# Helical recognition of a Helo_like_N domain-containing protein

A tyrosine on one of the target's helices offers a binder both an aromatic ring and a hydrogen-bonding hydroxyl. Beside it runs a largely hydrophobic surface with charged residues along its borders. The target is a Helo_like_N domain-containing protein from Spiruromorpha, possibly a single domain of it, and the binder is an 85-residue minibinder. All structures and binding effects here are model predictions, and experiments might show something different.

Target sequence: MVVGEIKERLYISEPNGAYAIECSNSRTLRFLLTKLLTISSFICAATTNISTATYYLQKQITKTSEKINLLIRSIGSLQPECEMAYDLNEELEMNQLRLFTFKYRLAAIYDVTFPTPSVR

Starting binder: MDKEVVEKIFEILDEAEEELIKAIRELLRGKDKDSRRAVIRKVKNIEDDLIEELKKLGFDKYVNPEDLREFFSDIIEELRKLIRR

A model of the two together, with the target as the first chain:
């Protein structure tokens, strides 16, 4: 797994995920989410068992991606303005945020393991 | 560190992050000041719970709990600024 590819997915390819939500929100929300993810990255780096951490996060990314796909299909099969659509869209948004956090933590673990030459 | 302990740490992190995101979104939805101040209390409880659970697993051997409280202090201060707006 390449650091650049992971970072690009987390920062560029999230048009309807956590980045889309951050773009519609204030810079303060973006800062708060970054601080929150810094805590997680700090703890992840301190575990010292990189292979277990990577395996866990990859599994969670796969599981959450599958749940997102199921939610998108379920929402697409509903009549517009159905009451259930509100609940499913809320669940979709939460899972998109969760997916972003897992990808961010995985990228942070990779940065600790394979730091770029221009950053010490 | 043991594989089972690492997995439990990540589960605790997942729960704490999920609750923090919910709390932040709740604050930003523009409720009255009393409900927004209640969000600060929720975040402090999440901080305390996270630190307690990590200590139960012996993770305080790897991370000084005061470092975690400093990270949360930054978050709480930013949330207080939002309430004052």
């Amino acid at each position: 797994m390449v650091v650049g590819e992971i970072k690009e997915r987390l920062y560029i390819s999230e048009p309807n995920g956590a980045y889309a939500i951050e773009c519609s929100n204030s810079r303060t929300l973006r800062f708060l989410l970054t601080k929150l993810l810094t805590i997680s990255s700090f703890i992840c780096a301190a575990t010292t068992n990189i292979s277990t951490a990577t395996y866990y996060l990859q599994k969670q990314i796969t599981k959450t991606s599958e749940k997102i796909n199921l939610l998108i299909r379920s929402i697409g099969s509903l009549q517009p303005e159905c009451e259930m659509a509100y609940d499913l869209n809320e669940e979709l948004e939460m899972n998109q945020l969760r997916l972003f956090t897992f990808k961010y933590r995985l990228a942070a673990i990779y940065d600790v393991t394979f730091p770029t030459p221009s950053v010490r | 560190m043991d594989k089972e302990v690492v997995e439990k740490i990540f589960e605790i992190l997942d729960e704490a992050e999920e609750e923090l995101i919910k709390a932040i979104r709740e604050l930003l939805r523009g409720k009255d000041k009393d409900s927004r101040r209640a969000v600060i209390r929720k975040v402090k409880n999440i901080e305390d719970d996270l630190i307690e659970e990590l200590k139960k697993l012996g993770f305080d051997k790897y991370v000084n709990p005061e470092d975690l409280r400093e990270f949360f202090s930054d978050i709480i201060e930013e949330l207080r600024k939002l309430i004052r707006r």

The binder engages mainly through helices 1 and 3, with help from its loops. Its F10 and D14 meet that tyrosine, target Y56. Each mutant is made from, and compared with, the best design so far, called the baseline. Edits always refer to binder residues.

## F59V/L68N

With F59V/L68N, the modelled interface deteriorates. In the baseline, loop residue F59 covers target I43, A46 and T47, and L68 in helix 3 also rests against I43. The mutant has no reliable placement on the target. A smaller side chain and a polar one plausibly leave this hydrophobic patch poorly covered, though their effects cannot be separated.

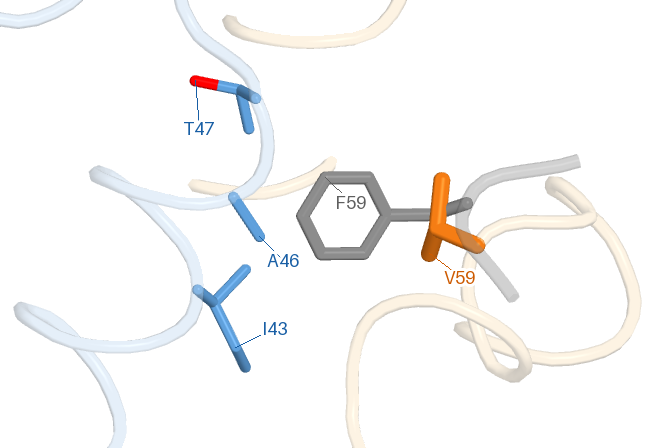
F59V near target I43, A46 and T47, with the old side chain gray, the new one orange and target residues blue. These views use one predicted model apiece and draw its polar contacts as dashes; only those that persist from model to model count as bonds in the text.

## V6T/F10Y/L13F

V6T/F10Y/L13F, all in helix 1, scores far above the baseline. Y10 keeps the phenylalanine's contacts with target A53, Y56 and L57, gives up C44, and adds a hydrogen bond to T47. T6 leaves target T47 for N49 and A53 while staying against T52. F13, like the leucine before it, lies on target I43.

Polar groups probably suit this end of the site, where the target's helices meet a threonine- and asparagine-bearing loop. No edit can take sole credit, and all three are carried forward.

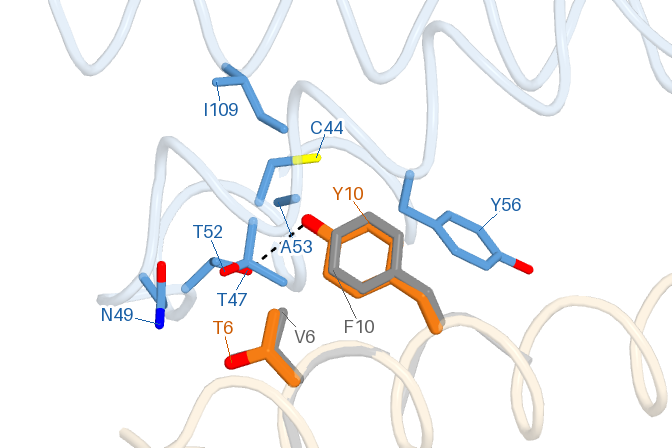
F10Y and V6T among target C44, T47, N49, T52, A53 and Y56.

## E7D/E18I

The predicted effect of E7D/E18I is strongly negative. Both sit in helix 1, where E7 leans on target T52 and E18 only grazes M94 and R98. The mutant cannot be placed with confidence, which such light contacts do not explain. Aspartate and isoleucine favor helices less than glutamate does, and that may contribute.

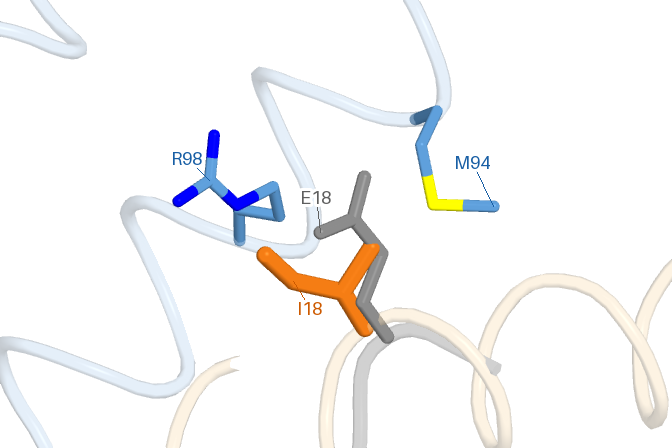
E18I beside target M94 and R98.

## D2G/Y10W/F13M

D2G/Y10W/F13M scores far below the baseline, and its binding geometry is uncertain. D2, at the start of helix 1, hardly reaches target N49, so the other edits are likelier causes. Tryptophan is bulkier than Y10 and lacks the hydroxyl that can bond to target T47, while methionine replaces the ring on target I43 with a flexible chain.

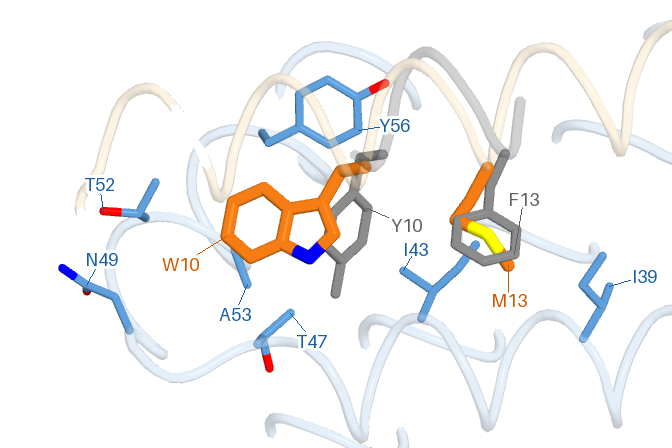
Y10W and F13M near target I39, I43, T47, A53 and Y56.

## E17W/D74Y

E17W/D74Y leaves the modelled interface about level, and neither edit is kept. In helix 1, E17 touches target L36 and forms a salt bridge with R105. W17 instead lies against target M94, L97, R98 and T101, hydrogen-bonding to the last. In helix 3, Y74 still touches target K35 but cannot keep the aspartate's salt bridge. The new aromatic contacts may simply offset the lost charge pairing.

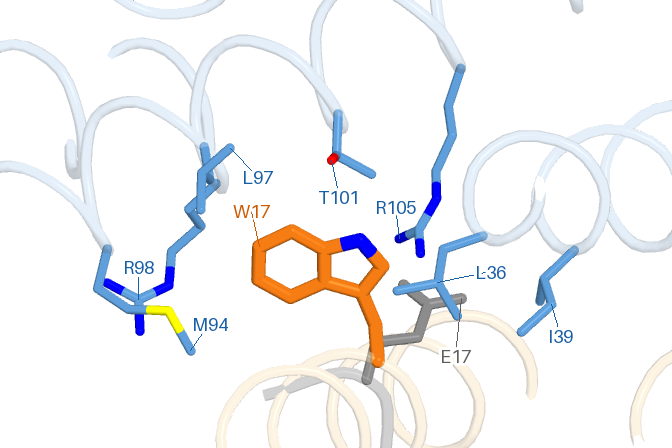
E17W among target L36, M94, L97, R98, T101 and R105.

## I24V/L28F

The modelled interface improves greatly with I24V/L28F, toward the far end of helix 1. V24 retains the isoleucine's contact with target L32 and adds F31. Binder F28 keeps the leucine's contact with target T28 and extends to R27. In helix 3, L79 now meets target F31, and E78 pairs with K35.

A smaller side chain beside a larger one may let both binder helices settle around target F31. The edits join the baseline as a pair.

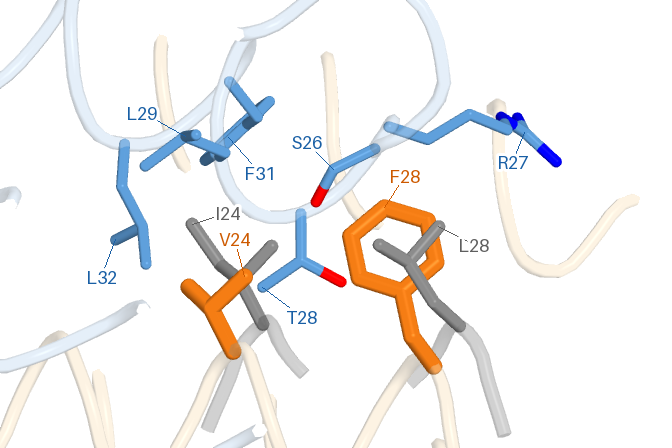
I24V and L28F facing target R27, T28, F31 and L32.

## M1Y/D14W/I21W

For M1Y/D14W/I21W, the predicted effect is strongly negative, and no dependable complex emerges. In the baseline, terminal M1 makes a backbone hydrogen bond to target N49. In helix 1, D14 touches target F102, hydrogen-bonds to Y56 and pairs with R105, while I21 fits against L32, M94 and R98. Two tryptophans on this helix face may be more than the site can accommodate.

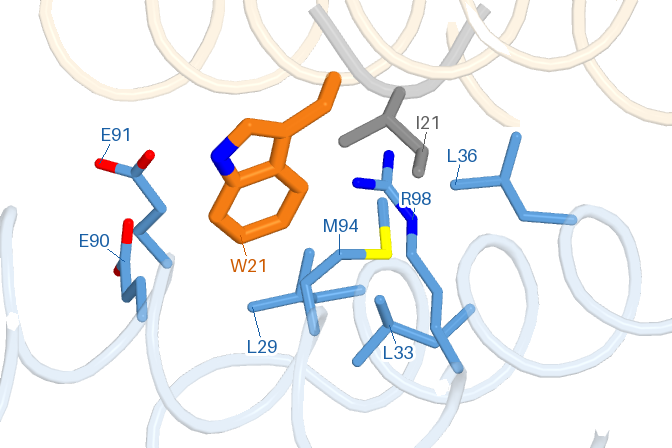
I21W near target L36, E90, E91, M94 and R98.

## E7Y/Y10F/F13W

E7Y/Y10F/F13W falls far below the baseline, despite new contacts along helix 1. Y7 lies against target T52, Y55 and Y56, where glutamate made only glancing contact. W13 adds target L36 and a hydrogen bond to S40, while holding I39 and I43. F10 loses the hydrogen bond to target T47 and the contact with L57.

The binder also shifts on the target. The added bulk may displace helix 1 just as the loss of the hydroxyl loosens it.

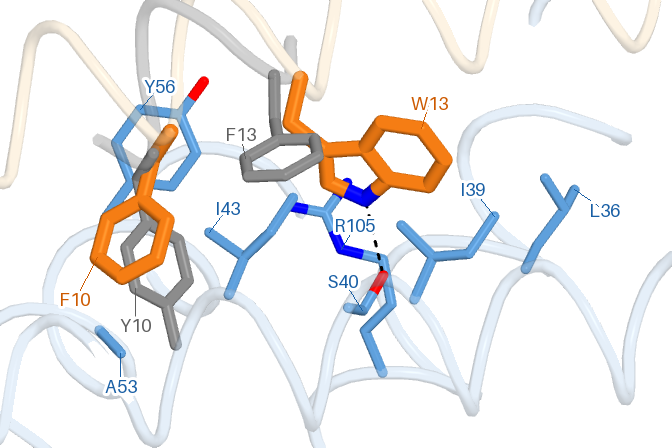
Y10F and F13W among target L36, I39, S40, I43, A53 and Y56.

## D14F/I21V/Y62S

Under D14F/I21V/Y62S, the modelled interface deteriorates sharply and the binder's position becomes unreliable. Phenylalanine cannot reproduce the polar bonds of D14 to target Y56 and R105. Valine shortens the side chain facing target L32, M94 and R98, and serine removes a loop ring that covered A46 and T48. With three separate patches altered, the cause remains open.

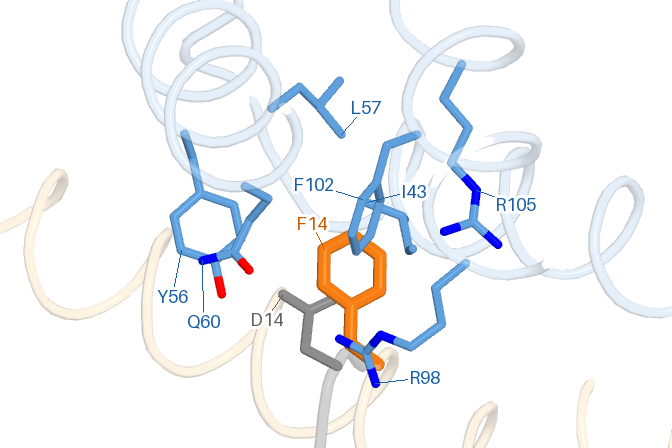
D14F near target Y56, R98, F102 and R105.

## Y62V/I75T

Y62V/I75T scores about the same as the baseline, which is retained. In the loop, V62 keeps target A46 but loses T48. In helix 3, T75 preserves the isoleucine's contacts with target F31 and K35 and adds a hydrogen bond to the latter. Lysine's nonpolar stem and charged tip may suit either residue, although a gain here could be masking a loss in the loop.

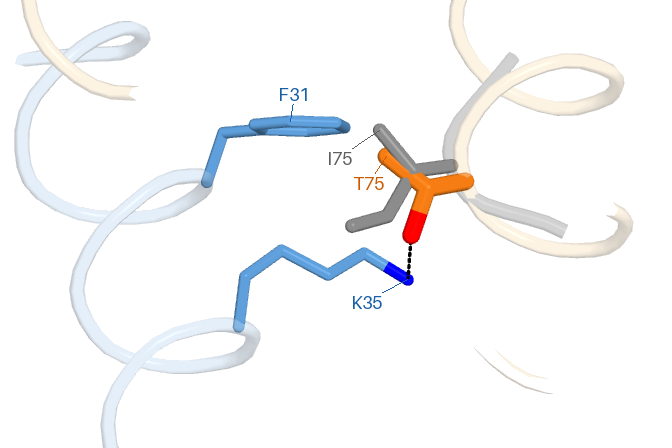
I75T against target F31 and K35.

## Y10M/Y62F/E78Y

The predicted effect of Y10M/Y62F/E78Y is heavily negative. M10 still reaches target A53, Y56 and L57, but loses I43 and the hydrogen bond to T47. F62 holds only target A46. In helix 3, Y78 stays on target F31 and gains T28 but surrenders the salt bridge to K35, which binder D74 takes up. The added nonpolar contact apparently cannot make up for what is lost.

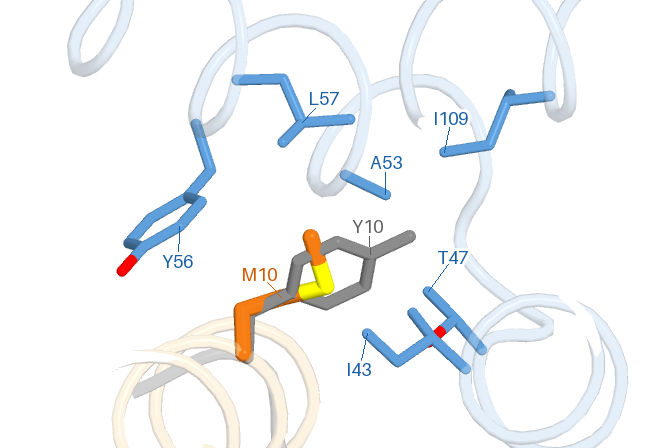
Y10M among target I43, T47, A53, Y56 and L57.

## F59N/L79R

F59N/L79R scores far below the baseline and yields no trustworthy arrangement. Loop residue F59 had been lying against target F42 and A46, and L79 in helix 3 against F31. Placing an amide and a charge on these nonpolar surfaces is probably costly, and may also disturb the binder's own fold.

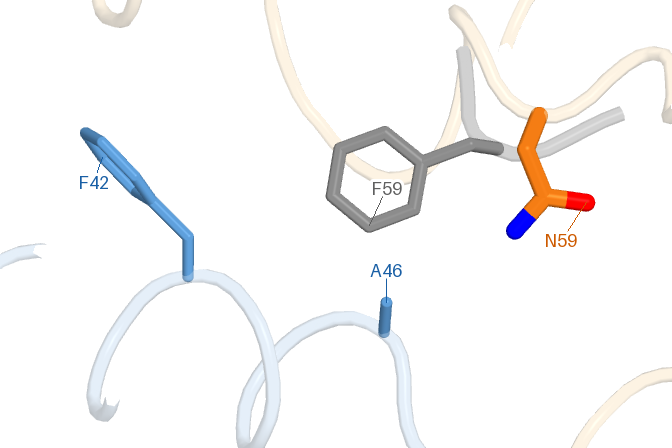
F59N beside target F42 and A46.

## M1Q/D14Y

With M1Q/D14Y, the modelled interface improves, and both edits are carried forward. Q1 makes no persistent contact, but binder T6 now hydrogen-bonds to the backbone of target N49, the residue M1 had held. Y14 keeps target F102 while giving up the aspartate's bonds to Y56 and R105.

Those bonds are therefore dispensable in this setting, and the contacts do not clearly explain the gain. Tyrosine may suit a spot that is both aromatic and polar. The earlier tryptophan and phenylalanine came with other edits, including changes to I21, so they offer no clean comparison.

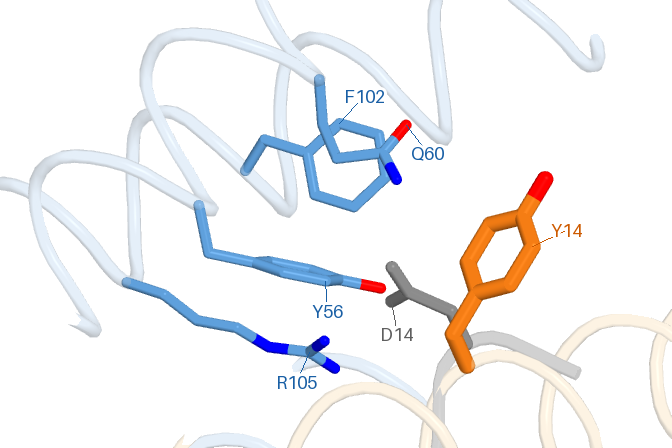
D14Y near target Y56, Q60, F102 and R105.

## R25W/I75V

R25W/I75V brings a steep deterioration in the modelled interface. R25 in helix 1 forms salt bridges with target E90 and E91. W25 keeps target M94 and reaches L32 and E93, but cannot pair with the acids. V75 still touches target K35. Since the mutant with threonine at 75 held level, the lost arginine is the likelier cause.

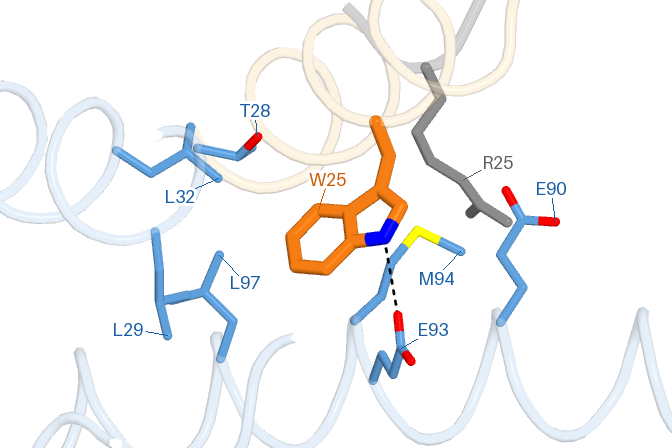
R25W among target L32, E90, E93 and M94.

## E7N/F71E

The predicted effect is strongly negative for E7N/F71E. F71 in helix 3 spans target K35, T38, I39 and F42, whereas E71 retains only T38 and F42 and forms no salt bridge with the lysine. N7 merely brushes target T52 and Y56. Exchanging a broad ring for a charge on a mostly nonpolar surface probably accounts for much of the decline.

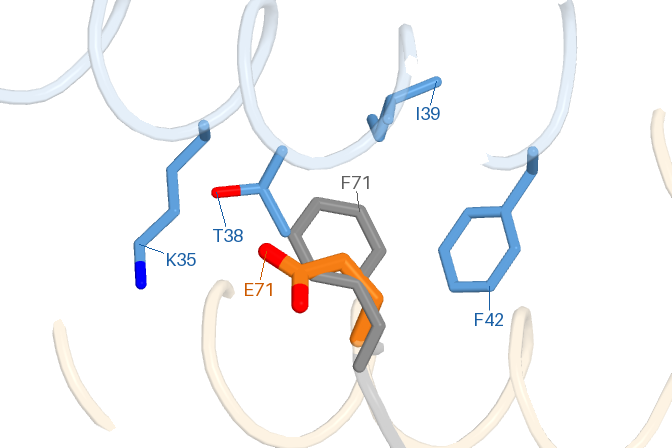
F71E facing target K35, T38, I39 and F42.

## Y10L/F13G/L79S

Y10L/F13G/L79S scores far below the baseline, with no credible docking. Leucine removes the ring and hydroxyl with which Y10 engaged target I43, T47, A53, Y56 and L57. Glycine strips away the side chain covering target I39 and I43 and may weaken helix 1. Serine offers target F31 little nonpolar surface. Any of these losses could contribute.

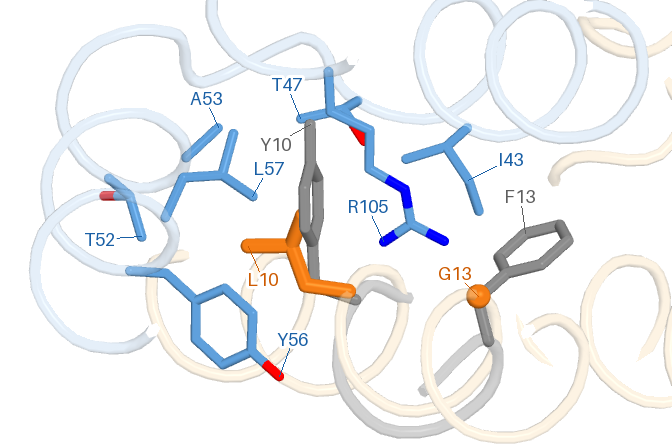
Y10L and F13G near target I43, T47, A53, Y56 and L57.

## M1Q/V6T/F10Y/L13F/D14Y/I24V/L28F

The best design combines these edits. It scores far above the start, and its interface is predicted with confidence.

Final binder: QDKEVTEKIYEIFYEAEEELIKAVRELFRGKDKDSRRAVIRKVKNIEDDLIEELKKLGFDKYVNPEDLREFFSDIIEELRKLIRR

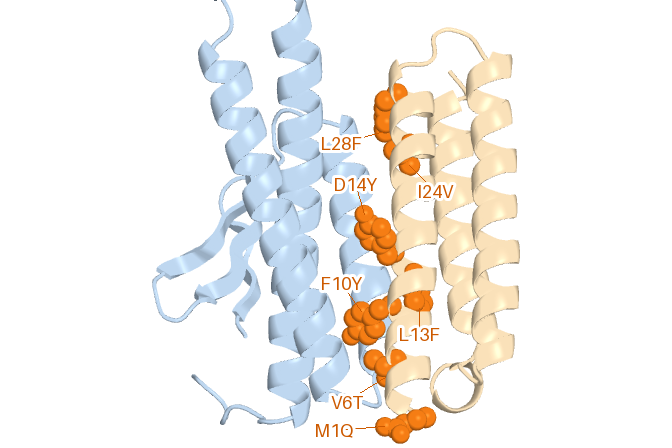
The final complex, with the target pale blue, the binder pale orange and side chains that differ from the start as orange spheres.

The predictions favor a hydrophobic middle with well-matched polar edges, although edits always came in groups, so single-position preferences are inferences. On binder helix 1, they favor tyrosine at 10, lying against target Y56 and bonding to T47, and phenylalanine at 13 over I39 and I43. Every mutant that replaces Y10 scores far lower. Threonine at 6 suits the target's N49 loop, and tyrosine at 14 suits its F102.

Binder V24, F28 and L79 form a favored nonpolar cluster around target F31. F71 covers the target surface from K35 to F42, with binder F59 nearby on A46. At the borders, the predictions favor arginine at 25 for target E90 and E91, and the design keeps glutamates at 17 and 78 for target R105 and K35. Binder positions 17, 62, 74 and 75 appear more tolerant.

The predictions disfavor polar replacements at binder positions 59, 71 and 79, tryptophan at 10, 13, 21 or 25, and trading the R25 salt bridges for bulk. Extra contact alone is no guarantee of better predicted binding.